# Designing a nanobody against a JAB domain-containing protein

The target is a JAB domain-containing protein.

Target sequence: MKLIDTPIKLNFLKLITRLSLLNNCEICGLGVKNSLFFLKNIAPDKKTGFLVDPIDYFGIFNKSKIDFCFHSHPEGSCNPSSMDIEMSQNALIDFLIFSVRDKKFSLYNPVREETIYFSI

Starting nanobody, numbered sequentially along the chain: DVQLVESGGGLVHPGGSLRLSCAASGRTSSIMAMGWFRQAPGKDREFVAAIDWSDGSTYYADSVQGRFTISRDNDKNSVYLQMNSLKPEDTAVYYCAALAQRRGGGRYGPYLYWGRGTQVTVSS

In silico complex, binder last:
């Protein structure tokens, strides 16, 4: 497995990978400084999207500088969808996407409007 | 898409009260929660209050707990913020926010919509 430099800590990537592989549904959460917050996915169809408890989202979103939002794609690529891009631009937060199928990450930066791809 | 329009801001003396309103229009069936944030000059935007659209659960920032009450009108897609015992430090632009389910490209996820804001000034 080839490592590629990324602004996201390797131990965060390993934990996201491990938990994504243990679940058959999209997982999601936030990276804040030196912490990961895994949020319960409450979506009706957890294979094609994610929804979070909105009070958790509002509370974390406002009170801390969020470094990135993450979610997994159990059955698709890690390419950011048009919706992922819009959500990232709306929040001005990097989006980290993990493909369980391909075991690959993407990181979308909404300021530079660029996506990088990598594996661990 | 969801559009949000705030009203009810104004100037009040310390200890006074105001009631803010926010009406949502557009794809309102996608709303999961609504709430209020505020931003004072030179400060970061901060959470004030939110209400879950499915079960009506309410949440408040510590700084407003006991003084502010968020409520909703099921039929009008509207939320209200009753602000009592106002203090000078409550002076800010208050923004309505809605967290909605948004769809595109065969996928969906949370999307945050913002209103334009309404000014609240608490001054002697």
């Amino acid at each position: 497995m080839k490592l590629i430099d990324t602004p996201i800590k390797l131990n965060f990537l390993k934990l996201i990978t491990r938990l994504s592989l243990l679940n058959n549904c999209e997982i999601c959460g936030l990276g804040v400084k030196n912490s990961l917050f895994f949020l319960k996915n409450i979506a009706p169809d957890k294979k094609t999207g994610f929804l979070v408890d909105p009070i958790d989202y509002f509370g974390i979103f406002n009170k801390s500088k969020i470094d990135f939002c993450f979610h997994s794609h159990p059955e698709g690529s890690c390419n950011p969808s048009s919706m992922d891009i819009e959500m990232s631009q709306n929040a001005l937060i990097d989006f980290l996407i993990f493909s369980v199928r391909d075991k690959k990450f993407s990181l979308y930066n909404p300021v530079r409007e660029e996506t990088i791809y990598f594996s661990i | 898409d969801v559009q949000l329009v705030e009203s009810g801001g104004g100037l009040v003396h310390p200890g006074g009260s105001l009631r803010l309103s926010c009406a949502a229009s557009g794809r309102t069936s996608s709303i999961m929660a609504m709430g209020w944030f505020r931003q004072a000059p030179g400060k970061d935007r901060e959470f004030v209050a939110a209400i879950d659209w499915s079960d009506g659960s309410t949440y408040y920032a510590d700084s407003v707990q006991g003084r502010f009450t968020i409520s909703r009108d099921n039929d009008k897609n509207s939320v209200y913020l009753q602000m009592n015992s106002l203090k000078p430090e409550d002076t800010a632009v208050y923004y309505c926010a809605a967290l909605a389910q948004r769809r595109g490209g065969g996928r969906y996820g949370p999307y945050l919509y913002w209103g334009r804001g309404t000014q609240v000034t608490v001054s002697s």

Every structure and binding outcome here comes from prediction, and none has been measured.

## Variant 1: A100L

What happens when a small alanine in the binder's CDR3 loop grows into leucine?

Result: The swap is predicted to be deleterious. A100 has no lasting contact with the target, and with leucine the binder cannot be placed reliably, so contacts offer no explanation. The starting design remains the reference, the best design so far.

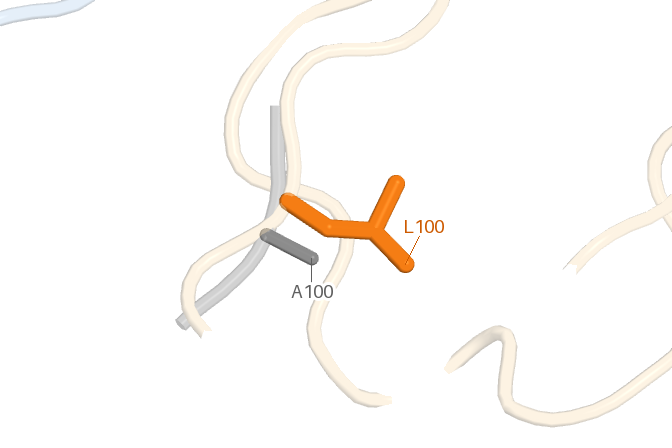
Binder swap A100L, with the old side chain gray and the new one orange; target residues, blue in close-ups, are too distant to appear. Here and below, any dashes link polar atoms that lie close in one sampled model; a bond that most other predictions lack is treated as absent in the text.

## Variant 2: A50P

How does a rigid proline fare in place of alanine in CDR2?

Result: Predicted affinity increases, and A50P enters the reference. Alanine touches target F58, while proline reaches both I55 and F58 on the same helix. Its compact, nonpolar ring probably fills the space beside these hydrophobic residues better. Elsewhere, binder A97 and P110 pick up target F58 and Y57 respectively, while binder Y111 leaves target M87.

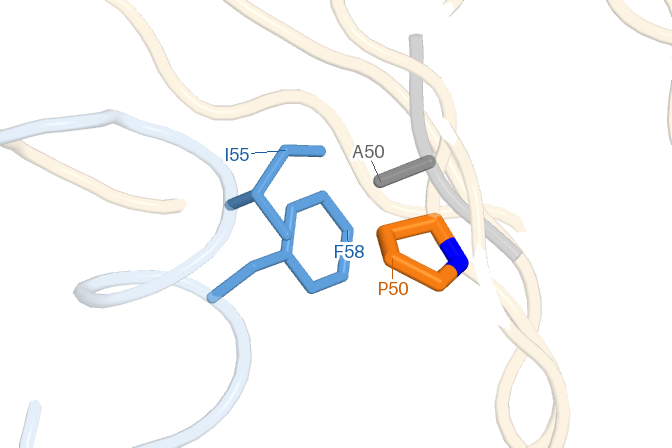
Binder swap A50P beside target I55 and F58.

## Variant 3: G104E

What follows from replacing a CDR3 glycine with negatively charged glutamate?

Result: The swap is predicted to be neutral and is not kept. Glycine only grazes target S82 and M83. Glutamate rests against both and also against target E86, so repulsion between like charges may cancel the added contact.

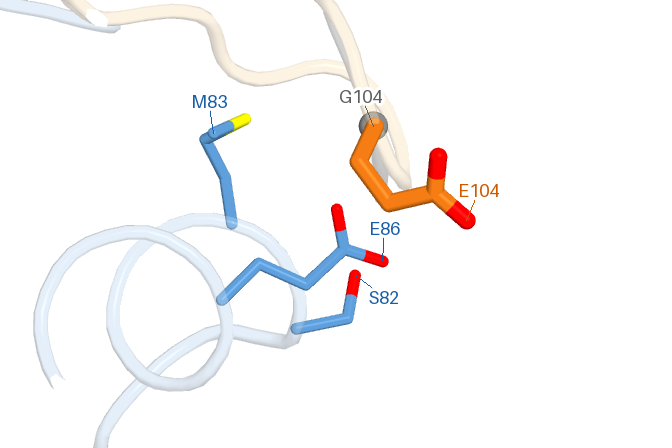
Binder swap G104E with target S82, M83 and E86.

## Variant 4: R107S and Y111G

What if two large CDR3 residues shrink to serine and glycine together?

Result: The modelled interaction gets much weaker, and the reference stands. Binder R107 normally forms salt bridges with target E26 and D84 and a hydrogen bond to H73, while binder Y111 lies against target E86 and N90. The variant has no dependable bound arrangement, and either loss could be responsible.

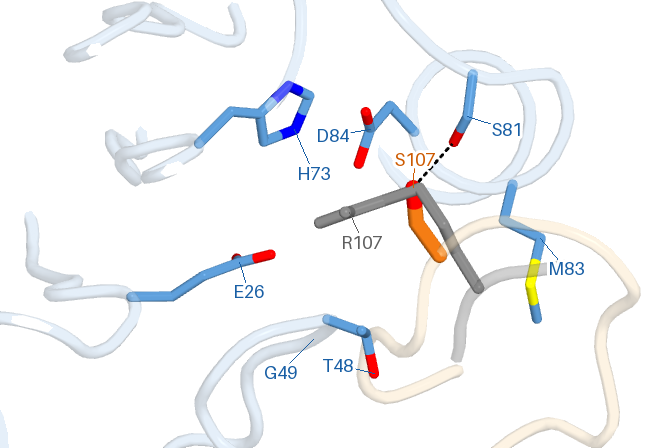
Binder swap R107S among target residues including E26, H73, S81 and D84.

## Variant 5: Y111N

How does changing that tyrosine alone, this time to asparagine, compare?

Result: Predicted affinity decreases sharply, so Y111 stays. Again the binder finds no convincing position. A short polar side chain probably cannot replace the broad ring lying against target E86 and N90, which would also fit the outcome with glycine.

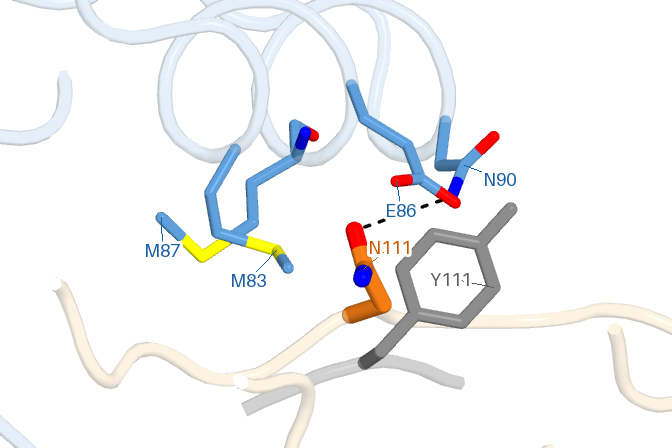
Binder swap Y111N with target M83, E86, M87 and N90.

## Variant 6: Y108F

Does the hydroxyl of another CDR3 tyrosine matter?

Result: Removing it is predicted to be neutral, leaving the reference unchanged. The hydrogen bond to the backbone of target D45 disappears, but phenylalanine still meets target A43, G49 and L51 and makes a backbone hydrogen bond with T48. The hydroxyl therefore seems dispensable.

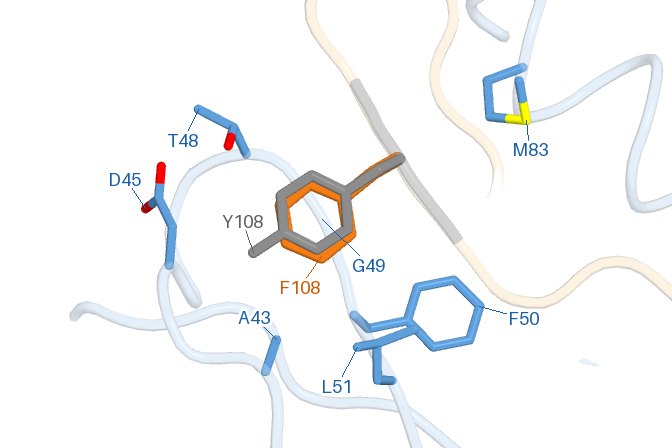
Binder swap Y108F near target A43, D45, T48, G49, F50 and L51.

## Variant 7: G104S and P110D

What do a polar serine and a charged aspartate do in CDR3?

Result: The pair is predicted to be strongly deleterious and is dropped. Binder G104 hardly meets the target, whereas P110 nestles against target F50, L51 and Y57. No reliable complex emerges for the variant. Placing a charge on that hydrophobic patch while losing proline's rigidity is a plausible cause, though neither swap is tested alone.

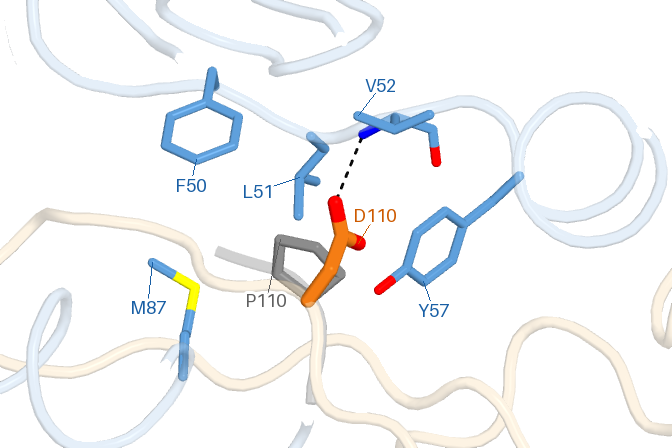
Binder swap P110D with target F50, L51, V52, Y57 and M87.

## Variant 8: R103I and L112F

Suppose CDR3 trades an arginine for isoleucine and a leucine for phenylalanine: which way does the prediction move?

Result: The modelled interaction gets weaker, and neither swap is kept. Binder position 103 only brushes target M83 either way. F112 retains leucine's contacts with target F58, F61 and N90 and adds Y57, but binder F47 loses its backbone hydrogen bond to target N62. The larger ring may shift the fit, or the lost charge may matter.

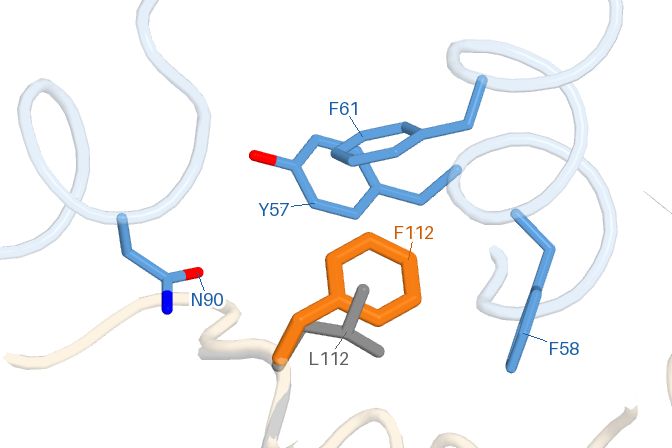
Binder swap L112F with target Y57, F58, F61 and N90.

## Variant 9: Q101P and Y108M

What comes of putting proline at one CDR3 position and flexible methionine at another?

Result: The modelled interaction gets stronger, and both swaps join the reference. P101 touches target L51, as glutamine does. M108 gives up the hydrogen bond to target D45, stays against P44 and L51, and pairs its backbone with those of target T48 and F50. Proline may steady the loop while methionine allows this pairing, but their contributions cannot be separated. The bond from binder F47 to target N62 vanishes here too, so it appears nonessential.

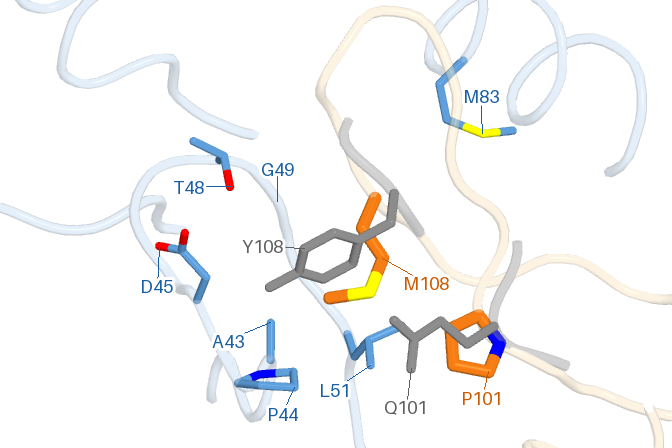
Binder swaps Y108M and Q101P near target residues including P44, D45, T48 and L51.

## Variant 10: R107L

How does nonpolar leucine compare with arginine at this CDR3 position?

Result: Predicted affinity decreases, so R107 remains. Arginine forms salt bridges with target E26 and D84 and hydrogen bonds to H71 and H73. Leucine loses all of these and merely leans on target T48. This acidic, histidine-lined site apparently prefers a long, positive hydrogen-bond donor.

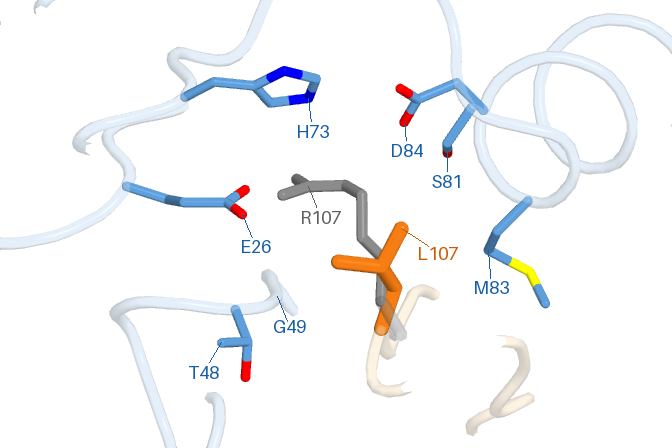
Binder swap R107L with target residues including E26, T48, H73 and D84.

## Variant 11: A100L

What does leucine at CDR3 position 100 do now that the reference carries A50P, Q101P and Y108M?

Result: This time the swap is predicted to be beneficial, and it is carried forward. Neither residue holds a steady target contact, so direct interactions do not explain the gain. Binder P110 gains target M87, while binder L112 loses target Y57. The intervening swaps, perhaps the neighboring proline, may change how the loop accommodates leucine.

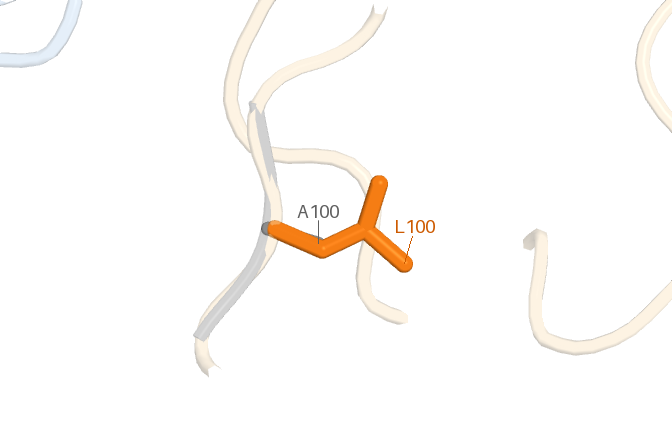
Binder swap A100L, with no target residue near enough to draw.

## Variant 12: L99Y and M108I

What is the effect of an aromatic ring at 99 and a branched side chain at 108, both in CDR3?

Result: The combination is predicted to be deleterious, and the reference holds. Y99 keeps leucine's contacts with target P54, Y57 and F58 and adds a hydrogen bond to the V52 backbone. I108, however, loses target P44 and the backbone bond with T48, and binder R107 loses its salt bridge to target D84. Either swap might displace the loop enough to outweigh the new bonding.

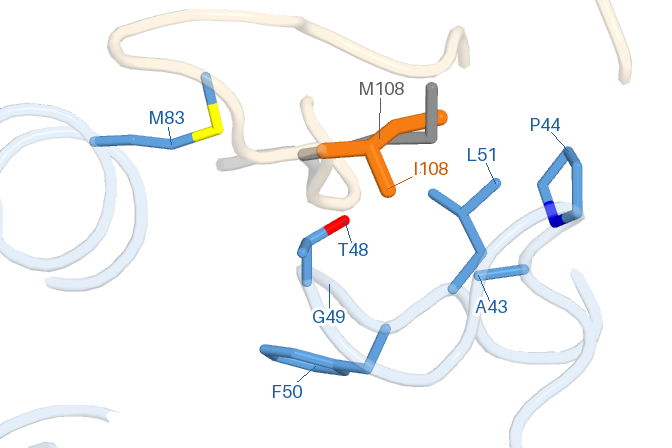
Binder swap M108I near target P44, T48, G49, F50 and L51.

## Variant 13: G104I and L112V

What if CDR3 gains nonpolar bulk at 104 and sheds a little at 112?

Result: Predicted affinity increases, making this the new reference. Where glycine makes only glancing contact, I104 sits against target S82, M83 and E86. V112 preserves leucine's contacts with target F58 and F61 and its backbone hydrogen bond to N90. Isoleucine may supply the surface that glutamate offers without the repulsion, although the swap is not isolated. The gain comes despite binder R107 losing its salt bridge to target D84.

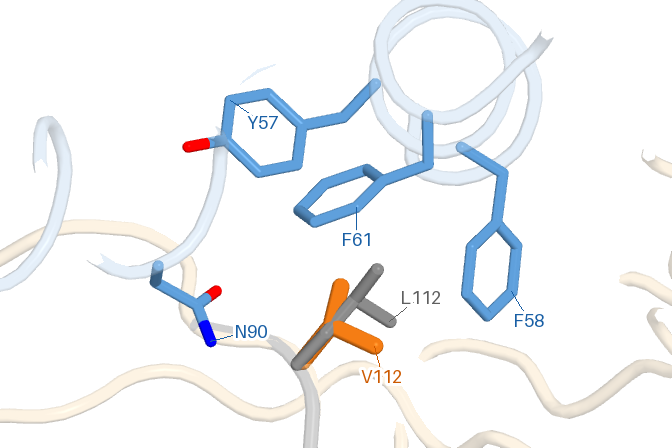
Binder swap L112V with target Y57, F58, F61 and N90.

## Variant 14: G106R and V112L

How does CDR3 respond to arginine at 106 together with a return to leucine at 112?

Result: The modelled interaction is about as strong as before, and neither swap is adopted. G106 skims target T48, while R106 makes a backbone hydrogen bond to it but finds no salt bridge. Position 112 keeps the same partners, suggesting that valine and leucine serve similarly, unless the swaps offset each other.

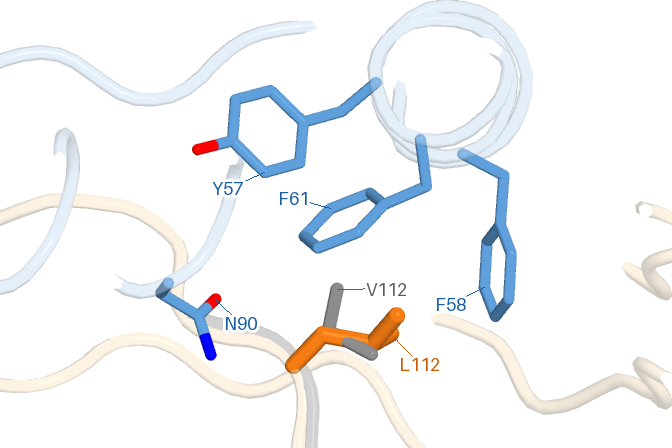
Binder swap V112L with target Y57, F58, F61 and N90.

## Variant 15: L99V

What happens when CDR3 leucine 99 is shortened to valine?

Result: The swap is predicted to be beneficial and becomes part of the reference. Valine keeps target P54 and F58 but no longer reaches Y57, and a salt bridge appears between binder framework E46 and target K63. A smaller side chain may let the binder settle better against the helix.

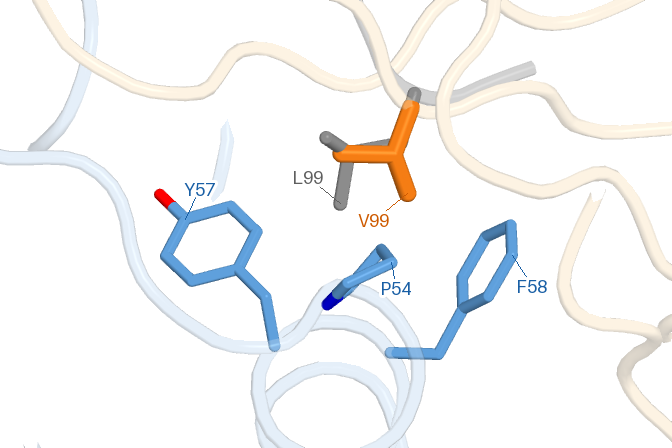
Binder swap L99V with target P54, Y57 and F58.

## Variant 16: Y59L

Does it matter whether CDR2 position 59 is aromatic or aliphatic?

Result: Predicted affinity is essentially unchanged, and Y59 stays. Tyrosine and leucine both rest on target I55, so a nonpolar surface seems sufficient here.

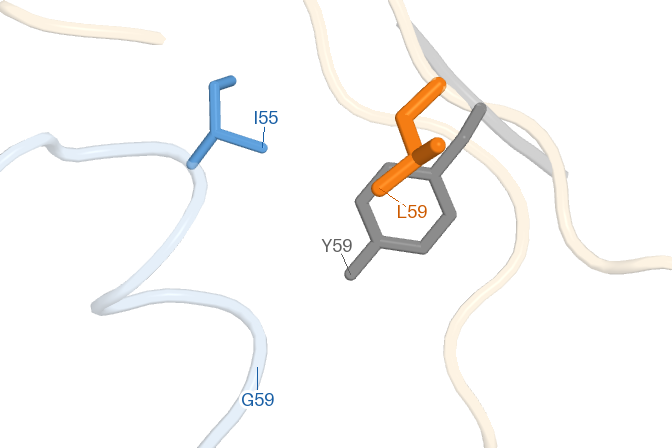
Binder swap Y59L with target I55 and G59.

## Variant 17: G109S

What does adding a small polar side chain to CDR3 glycine 109 do?

Result: The modelled interaction gets far weaker, so glycine is retained. G109 lightly touches target F50, L51, M83 and M87. Serine presses against M83 and M87, while neighboring binder M108 loses its backbone bond with target T48 and binder E46 loses its salt bridge to target K63. The loop probably needs glycine's small size or backbone freedom here.

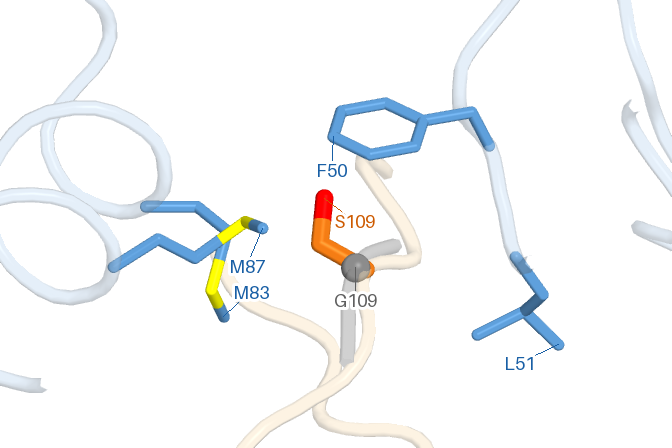
Binder swap G109S with target F50, L51, M83 and M87.

## Variant 18: P50I

How does the larger isoleucine compare with proline in CDR2?

Result: Predicted affinity decreases greatly, and the reference keeps P50. Isoleucine adds target P54 to proline's contacts with I55 and F58. Yet binder A33, E46 and Y59 lose target F58, K63 and I55 respectively. Since proline also outperforms alanine, the site seems to suit a compact ring, with greater bulk disturbing its neighbors.

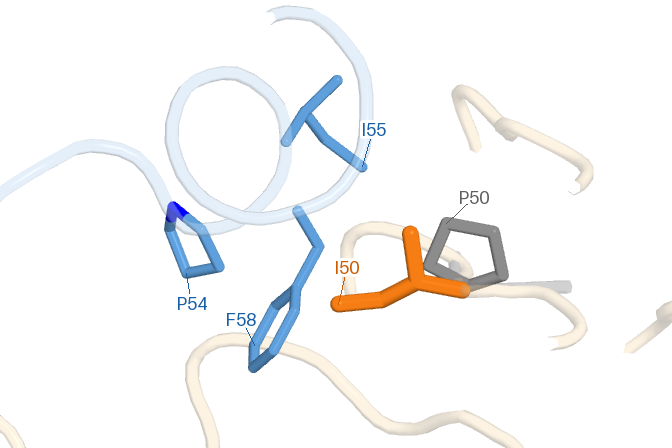
Binder swap P50I with target P54, I55 and F58.

## The final design

The best design is variant 15, which carries A50P, L99V, A100L, Q101P, G104I, Y108M and L112V. Its modelled interaction is far stronger than that of the starting nanobody, and its interface is predicted with confidence.

Final sequence: DVQLVESGGGLVHPGGSLRLSCAASGRTSSIMAMGWFRQAPGKDREFVAPIDWSDGSTYYADSVQGRFTISRDNDKNSVYLQMNSLKPEDTAVYYCAAVLPRRIGGRMGPYVYWGRGTQVTVSS

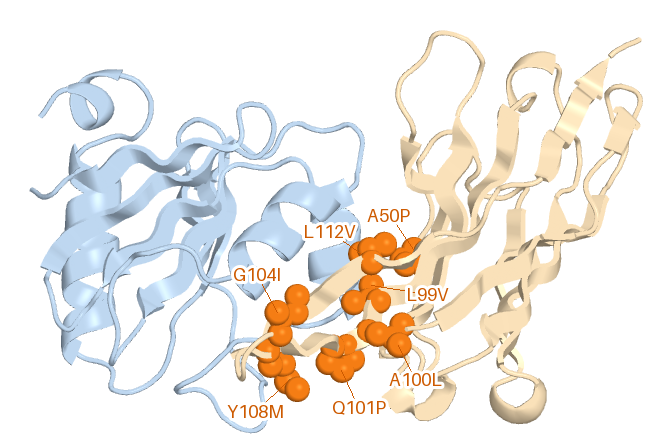
The final complex, with the target pale blue, the binder pale orange and the side chains that differ from the start as orange spheres.

## What this target wants from a binder

The predictions favor compact nonpolar side chains against the target's helical patch of P54, I55, Y57, F58 and F61. On the binder, that means proline at 50, valine at 99 and valine or probably leucine at 112, with tyrosine or leucine at 59. Isoleucine at 50 is strongly disfavored, and aromatics at 99 or 112 appear only in paired swaps with lower predicted affinity.

Elsewhere in CDR3, the predictions favor arginine at 107 facing target E26 and H73, glycine at 109, proline at 110 against target F50 and L51, and tyrosine at 111 against target E86 and N90. Methionine at 108, whose backbone pairs with target T48 and F50, proline at 101 and isoleucine at 104 all belong to favorable pairs. Leucine at 100 helps only in the later background.

The predictions argue against removing the charge at binder 107, adding a side chain at 109, shrinking 111 and, less certainly, placing an acid at 110. They also suggest that an extra local contact is worth little if it unsettles the surrounding fit.